The target is bacteriophage lambda head decoration protein D: MTTFTEVPRAGAFLLSEGNGSISREKITVVAGDVMPAGQVLGKITASGKLTAYNNAATDGSEAAVGILYGPLEASTDDRIAVAIVRVAEVEEAALTGFDEAARADLAAWLVICR

The starting binder is a nanobody, numbered sequentially along its chain: QVQLQESGGGLVQAGGSLRLSCAASGNTSSINIMGWYRQAPGKERELVAGINIAGTTLYADSVKGRFTISRDNAKNTVYLQMNSLKPEDTAVYYCAVFRLTFRSEDDKSDYWGQGTQVTVSS

Predicted complex (target, then binder):
């Protein structure tokens, strides 16, 4: 039967966020491999869908736009998920794919990495 | 703290235009994001448009191309120019400002106006 690897819990990276639904949005992540909670996300310009942030990309996902709230299973279909996209303080050591360029991109919408 | 005063709402025919204004006063030096939300009867409040201190904007898909957000940092005022209005745009429009404040005795990250009614008749 399936063996599970322990993964970061939903929101474990989150130190604070805005009231209600200010900080979180429902977003679409492209079909693909598993992503952990805390995965830094970029947006593919052509489709408007999110994927793992990659500073070396040229499709729009080289700009960080959010952080995946909970773990995401691998899928051959696009996946609906929740992301932290504004007005939050996060623990940078708990993020996946984080770099200094992502820090600057996220800070523009008050997602402050500490 | 921060006080918000909205203006510019009202009744307009479909295809018409309105311009909303929201002036922030009080302790405004830490405001980073200003924006507009709206809530129609029986619906959840939704983001319409936001603008950060650098002038970068974002829009709900339903308003892209018709609405334009702008801000005057010297006046601590955000504007929403609403063109090509549709009956579906009928709602109470709320100005919102956001800051990160984790350790002040007031600890609010968000401030909201009282709302201004926009009604678009067919």
């Amino acid at each position: 039967m399936t063996t599970f690897t322990e993964v970061p819990r939903a929101g474990a990276f989150l130190l604070s966020e805005g009231n209600g639904s200010i900080s979180r949005e429902k977003i679409t992540v492209v079909a693909g491999d598993v992503m952990p909670a805390g995965q830094v996300l970029g947006k593919i310009t052509a489709s408007g869908k999110l994927t793992a942030y990659n500073n070396a990309a040229t499709d729009g996902s080289e700009a960080a736009v959010g952080i995946l709230y909970g773990p995401l299973e691998a899928s051959t279909d696009d996946r609906i998920a929740v992301a932290i996209v504004r007005v939050a303080e996060v623990e940078e050591a708990a993020l996946t794919g984080f770099d200094e360029a992502a820090r600057a991109d996220l800070a523009a919408w008050l997602v402050i990495c500490r | 703290q921060v006080q918000l005063q909205e203006s510019g709402g009202g009744l307009v025919q479909a295809g018409g235009s309105l311009r909303l204004s929201c002036a922030a006063s009080g302790n405004t030096s830490s405001i980073n994001i200003m924006g507009w939300y709206r809530q129609a009867p029986g619906k959840e409040r939704e983001l319409v448009a936001g603008i950060n201190i650098a002038g970068t904007t974002l829009y709900a898909d339903s308003v892209k191309g018709r609405f334009t957000i702008s801000r005057d940092n010297a006046k601590n005022t955000v504007y929403l120019q609403m063109n090509s209005l549709k009956p579906e745009d009928t709602a109470v429009y709320y100005c919102a400002v956001f800051r990160l404040t984790f350790r002040s005795e007031d600890d609010k990250s968000d401030y909201w106006g009282q709302g201004t009614q926009v009604t678009v008749s067919s």

All structures here are models, and every effect on binding is an estimate that has not been tested by experiment.

## Design 1: Asp110Glu

The swap lengthens an acidic side chain in the binder's CDR3. The starting design has no reliable docking position, so Asp110 has no known partners. Relative to this parent, predicted binding is about unchanged. The variant is just as hard to place, which says little about what the position needs. The swap is dropped.

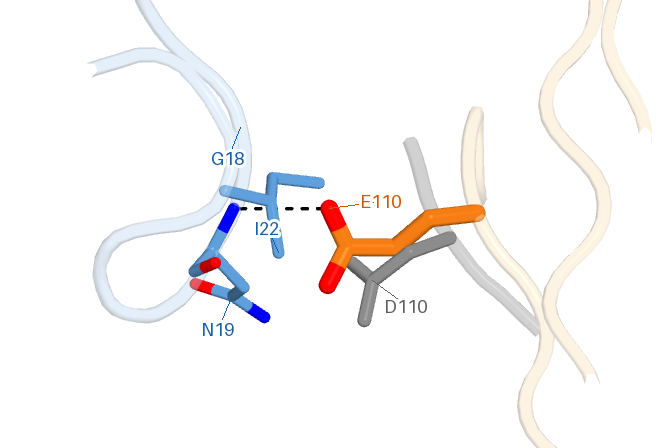
Asp110Glu near target Gly18, Asn19 and Ile22, with the old side chain in gray, the new one in orange and target residues in blue. Each close-up shows one of several predicted models, with close polar atoms joined by dashes; only those that persist from model to model count as bonds in the text.

## Design 2: Gly50Glu

Gly50, in the binder's CDR2, has no side chain and no contacts that can be assigned. For the Gly50Glu variant, binding to the target probably improves. A defined complex appears, with Glu50 forming a salt bridge to target Arg86 and resting against target Trp109. The charge pair likely provides an anchor that glycine cannot. This design becomes the parent.

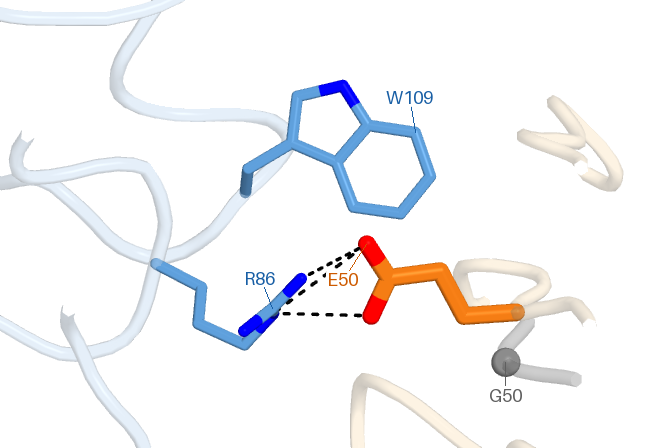
Gly50Glu with target Arg86 and Trp109.

## Design 3: Asn52Glu

The binder's Asn52, also in CDR2, hydrogen-bonds to the backbone of target Ala108 and lies against target Trp109. With Asn52Glu, the complex is predicted to form far less readily, and the binder loses its defined position. Glutamate is longer, charged and unable to donate a hydrogen bond, so it probably cannot stand in for the amide. Asn52 stays.

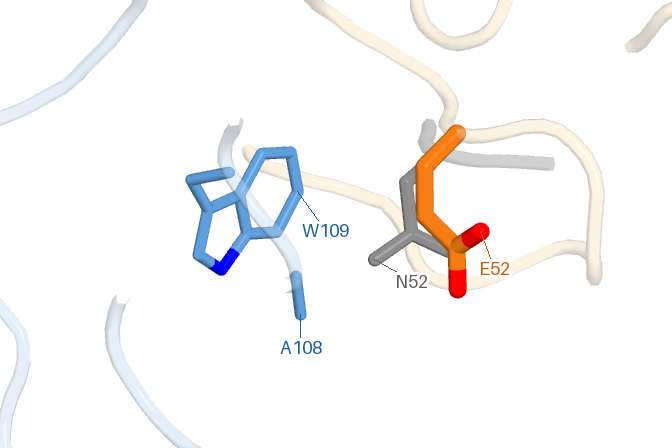
Asn52Glu with target Ala108 and Trp109.

## Design 4: Leu100Pro

Leu100, in the binder's CDR3, contacts target Leu110 and Ile112. Compared with the parent, Leu100Pro improves predicted binding. Proline keeps only the Leu110 contact, but the neighboring binder residue Thr101 gains a hydrogen bond to target Ser16 and contacts with target Glu17 and Val87. Proline restricts the backbone and may hold the loop in a shape that presents Thr101: a swap can work through its neighbor. This design is the new parent.

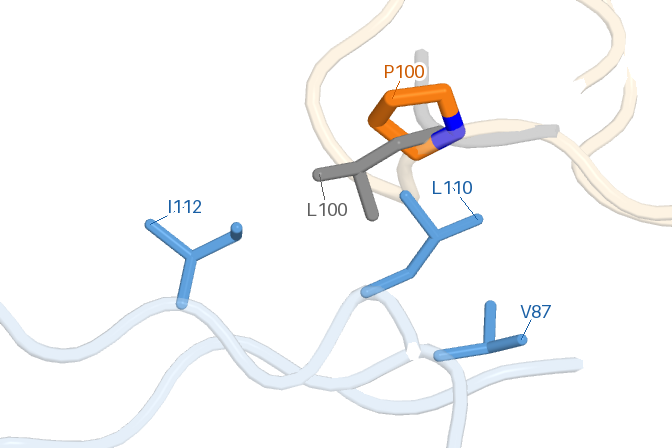
Leu100Pro with target Val87, Leu110 and Ile112.

## Design 5: Asp110Tyr

In the current parent, binder Asp110 hydrogen-bonds to target Asn19 and touches target Ile22. For the Asp110Tyr variant, binding probably deteriorates. Tyrosine only grazes those residues, and the interface shifts. Binder Asn52 and Thr101 lose their hydrogen bonds, and binder Leu58 leaves target Trp109.

There are gains too: binder Asn52 rests on target Ala108, binder Trp112 meets target Ile22, and the backbone of binder Thr57 bonds to target Lys43. These apparently do not repay the losses, and Asp110 is retained.

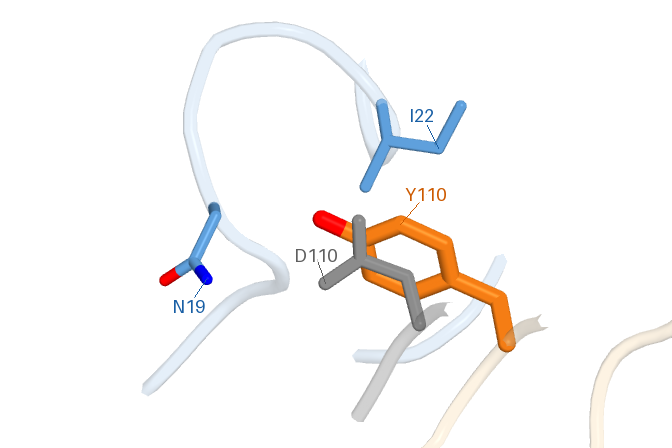
Asp110Tyr with target Asn19 and Ile22.

## Design 6: Phe98Gly

The binder's Phe98, in CDR3, sits against target Ile22, Arg86 and Val87. After the Phe98Gly swap, the complex is expected to form much less readily, and no dependable binding position remains. Removing the ring probably leaves a gap over a largely nonpolar surface, and glycine may also loosen the loop. The parent stands.

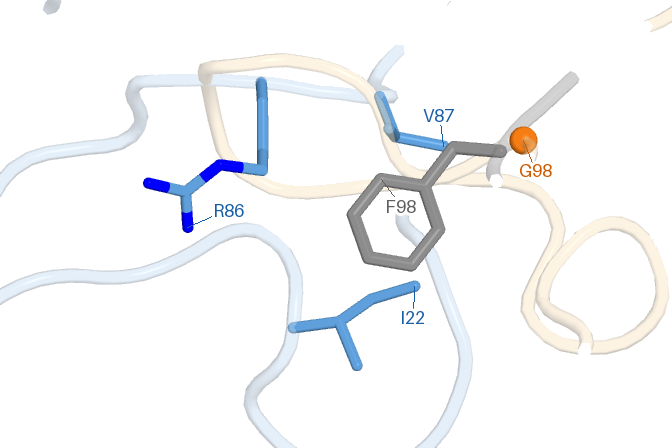
Phe98Gly laid onto the parent's pose, with target Ile22, Arg86 and Val87.

## Design 7: Phe102His

Phe102, further along the binder's CDR3, touches target Glu89 and Ile112. Relative to the parent, computed binding for Phe102His stays about level. Histidine makes no consistent contact with the target, while binder Leu47 picks up one with target Glu25. The phenyl ring may contribute little, or the new contact may offset its loss. The swap is not carried forward.

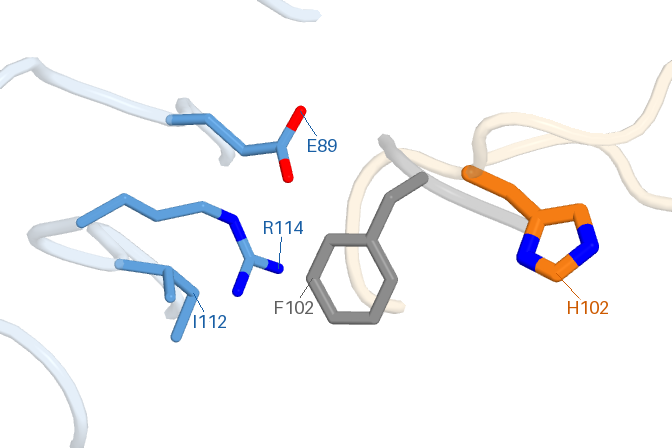
Phe102His with target Glu89, Ile112 and Arg114.

## Design 8: Ile33Asp

Ile33, in the binder's CDR1, nestles against target Trp109 and Leu110. For the Ile33Asp variant, binding probably deteriorates sharply. The model no longer settles on a complex. Burying a carboxylate against nonpolar side chains would strip away its water without supplying a polar partner, a likely reason for the drop. Ile33 stays.

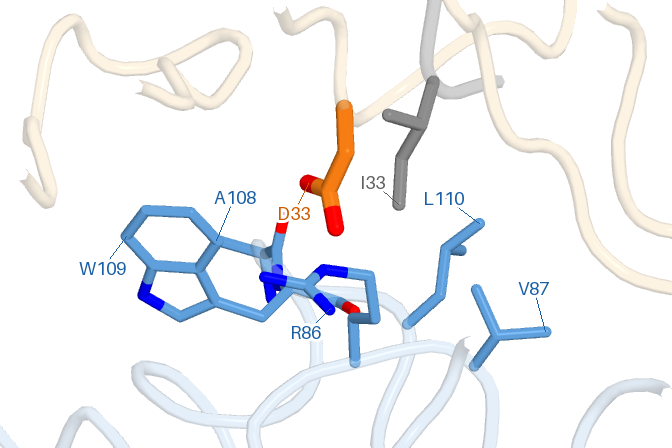
Ile33Asp with target Arg86, Val87, Ala108, Trp109 and Leu110.

## Design 9: Asn52Ser

This swap shortens the binder side chain that bonds to the target's Ala108 backbone and touches its Trp109. With Asn52Ser, the modeled complex forms far less readily, and its geometry becomes uncertain. Serine can donate a hydrogen bond but may not reach as far as the amide, so polarity alone seems insufficient. The parent is kept.

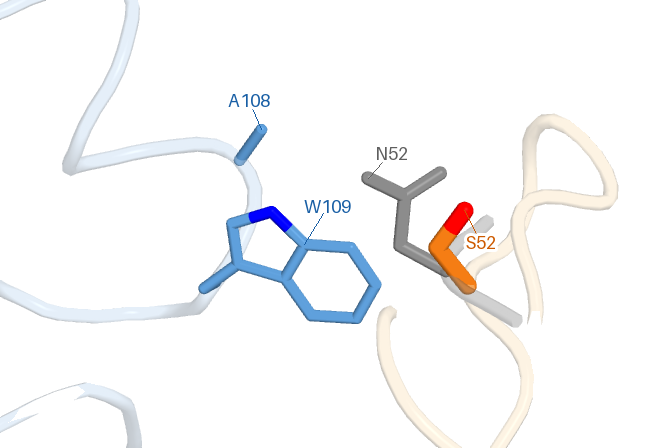
Asn52Ser with target Ala108 and Trp109.

## Design 10: Asn32Asp

The binder's Asn32, in CDR1, touches target Leu110. Against the parent, Asn32Asp leaves predicted binding essentially unchanged. Aspartate has nearly the same shape and keeps the contact. The position probably stays exposed enough to tolerate a charge, unlike its neighbor 33. With nothing gained, the swap is set aside.

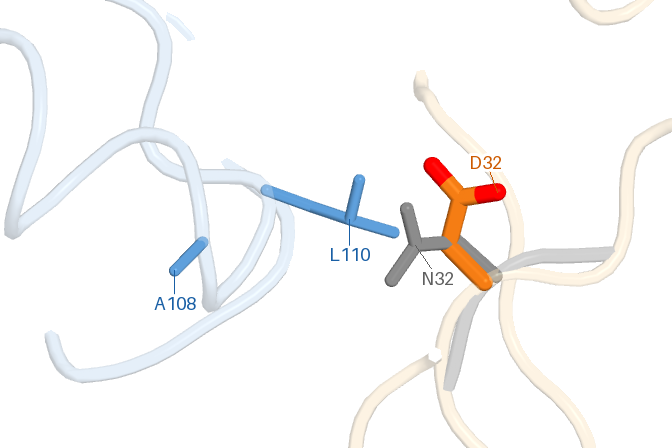
Asn32Asp with target Ala108 and Leu110.

## Design 11: Ile33Phe

An aromatic ring replaces the binder's branched Ile33, which contacts target Trp109 and Leu110. For the Ile33Phe variant, binding probably becomes much weaker. The binder can no longer be placed with confidence. Phenylalanine is nonpolar but larger and flatter than isoleucine, which suggests that shape matters here as well as hydrophobicity. The parent is unchanged.

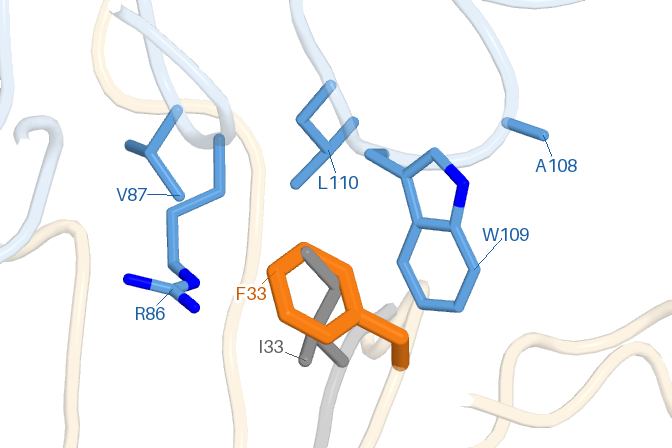
Ile33Phe with target Arg86, Val87, Ala108, Trp109 and Leu110.

## Design 12: Phe98Trp

This swap enlarges the binder ring that lies on target Ile22, Arg86 and Val87. With Phe98Trp, the complex is predicted to form far less readily, and no clear arrangement emerges. Taken with the glycine result, this suggests a space that needs filling but has no room for a double ring. Phe98 stays.

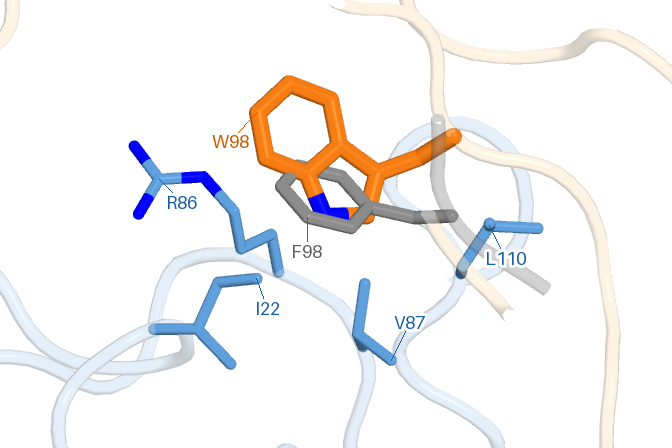
Phe98Trp with target Ile22, Arg86, Val87 and Leu110.

## Design 13: Asn52Val

A nonpolar side chain replaces binder Asn52, the partner of target Ala108 and Trp109. Relative to the parent, predicted binding deteriorates greatly, and the docking becomes unreliable. Valine might suit the tryptophan, but its side chain cannot hydrogen-bond to the backbone. Together, glutamate, serine and valine point to a need for the amide's particular reach and bonding. Asn52 is retained.

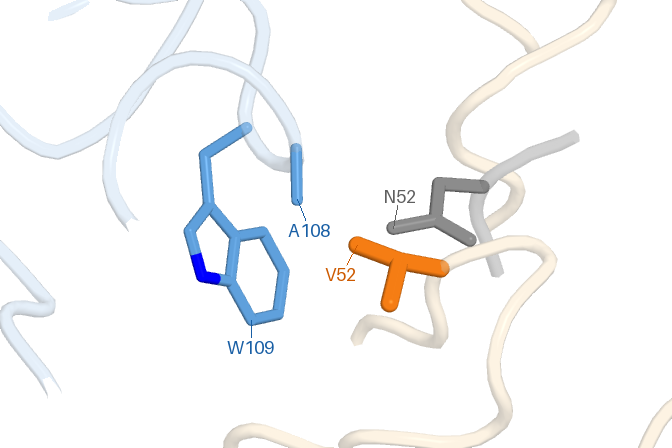
Asn52Val with target Ala108 and Trp109.

## Design 14: Asn32Tyr

The swap puts a large ring where binder Asn32 meets target Leu110. For the Asn32Tyr variant, binding probably deteriorates. Tyrosine still touches Leu110, but binder Asn52 loses its bond to target Ala108, and binder Thr101 loses its hold on target Ser16 and Glu17. Since the compact aspartate is tolerated, the likely cause is bulk nudging the other loops out of position. The parent stands.

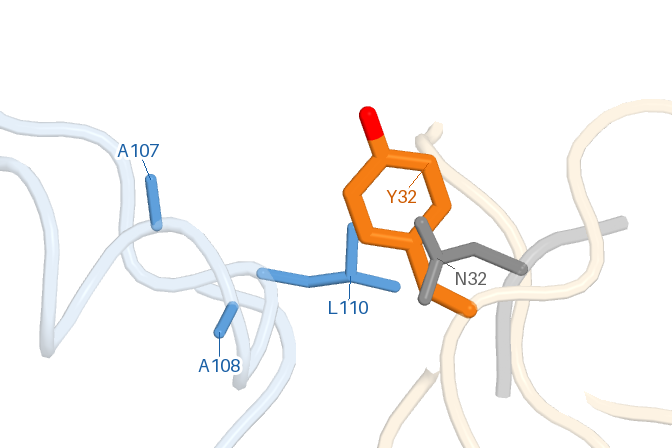
Asn32Tyr with target Ala107, Ala108 and Leu110.

## Design 15: Ile33Tyr

Tyrosine replaces binder Ile33 at its contact with target Trp109 and Leu110. After this swap, the complex is expected to form much less readily, and the model finds no convincing placement. The result mirrors phenylalanine and, alongside aspartate, suggests a snug nonpolar site that accepts neither rings nor charge. Ile33 remains.

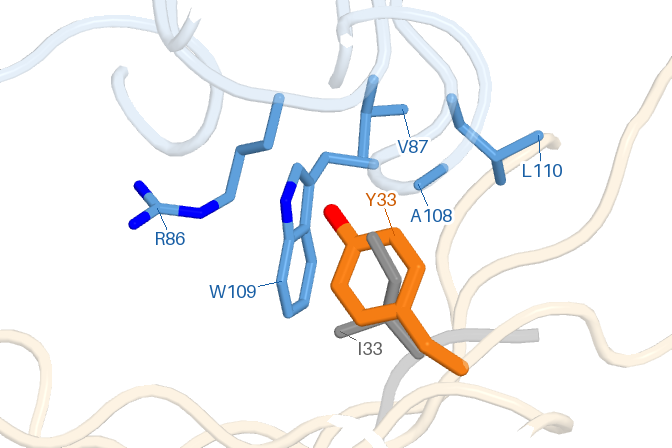
Ile33Tyr with target Arg86, Val87, Ala108, Trp109 and Leu110.

## Design 16: Phe102Ala

This swap removes the binder ring that touches target Glu89 and Ile112. Compared with the parent, computed binding holds about steady. Alanine merely brushes Glu89. With histidine also neutral, the ring appears dispensable: a visible contact need not contribute much. The swap is not adopted.

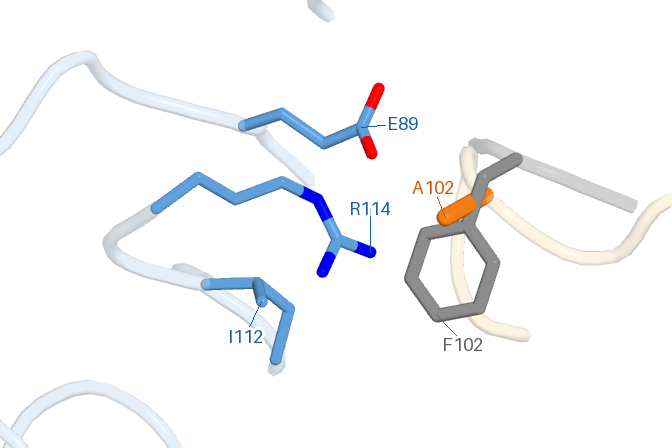
Phe102Ala with target Glu89, Ile112 and Arg114.

## Design 17: Leu58Arg

Leu58, in the binder's CDR2, rests against target Trp109. For the Leu58Arg variant, binding probably improves greatly. Arginine keeps the tryptophan contact and adds a hydrogen bond to the backbone of target Val85. Its long side chain likely serves both purposes, with a nonpolar stem and a hydrogen-bonding tip. It also brings positive charge close to target Arg86, a repulsion that binder Glu50 may soften. The swap is kept.

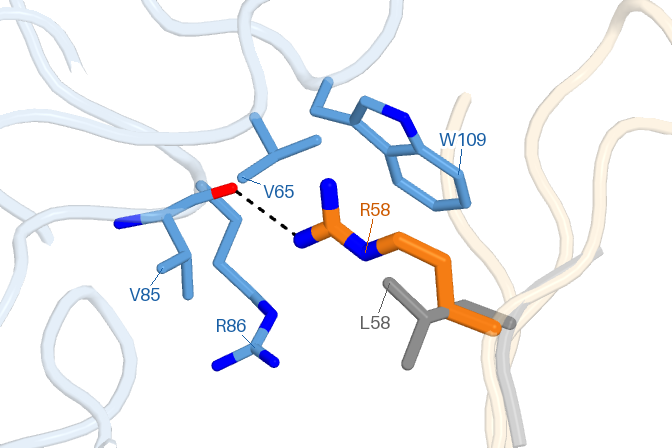
Leu58Arg with target Val65, Val85, Arg86 and Trp109.

## What the target wants

The best design overall is design 17, which carries Gly50Glu, Leu100Pro and Leu58Arg. It has a confidently modeled interface and is predicted to bind far better than the starting nanobody.

Its sequence is: QVQLQESGGGLVQAGGSLRLSCAASGNTSSINIMGWYRQAPGKERELVAEINIAGTTRYADSVKGRFTISRDNAKNTVYLQMNSLKPEDTAVYYCAVFRPTFRSEDDKSDYWGQGTQVTVSS

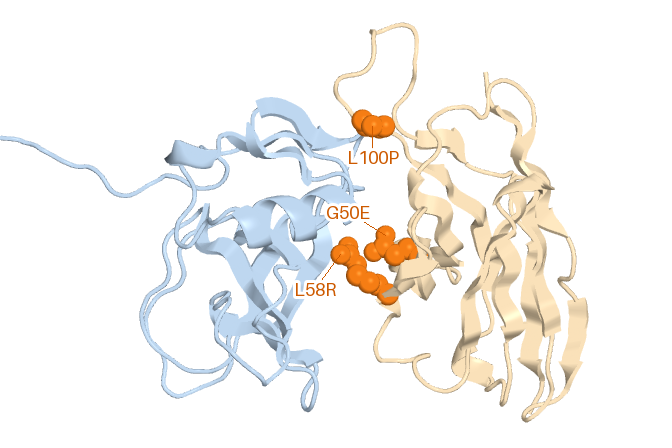
The final complex, with the target in pale blue, the binder in pale orange and side chains that differ from the start as orange spheres.

The predictions favor a binder built around target Trp109, Leu110 and Arg86. Binder Ile33, Glu50, Asn52, Thr56 and Arg58 all meet Trp109. Among these binder positions, 33 favors a branched aliphatic side chain, 50 an acid to pair with Arg86, 52 an asparagine to bond to the Ala108 backbone, and 58 an arginine to reach the Val85 backbone.

In the binder's CDR3, the models favor phenylalanine at 98 over target Ile22, Arg86 and Val87, proline at 100 with Thr101 bonded to target Ser16, and aspartate at 110 bonded to target Asn19. Binder position 102 tolerates smaller side chains, and 32 accepts either asparagine or aspartate.

The predictions disfavor charge or rings at binder position 33, any of the tested replacements for Asn52, glycine or tryptophan at 98, and tyrosine at 32 or 110. At this interface, a well-matched size and a well-placed polar partner appear to count for more than added bulk.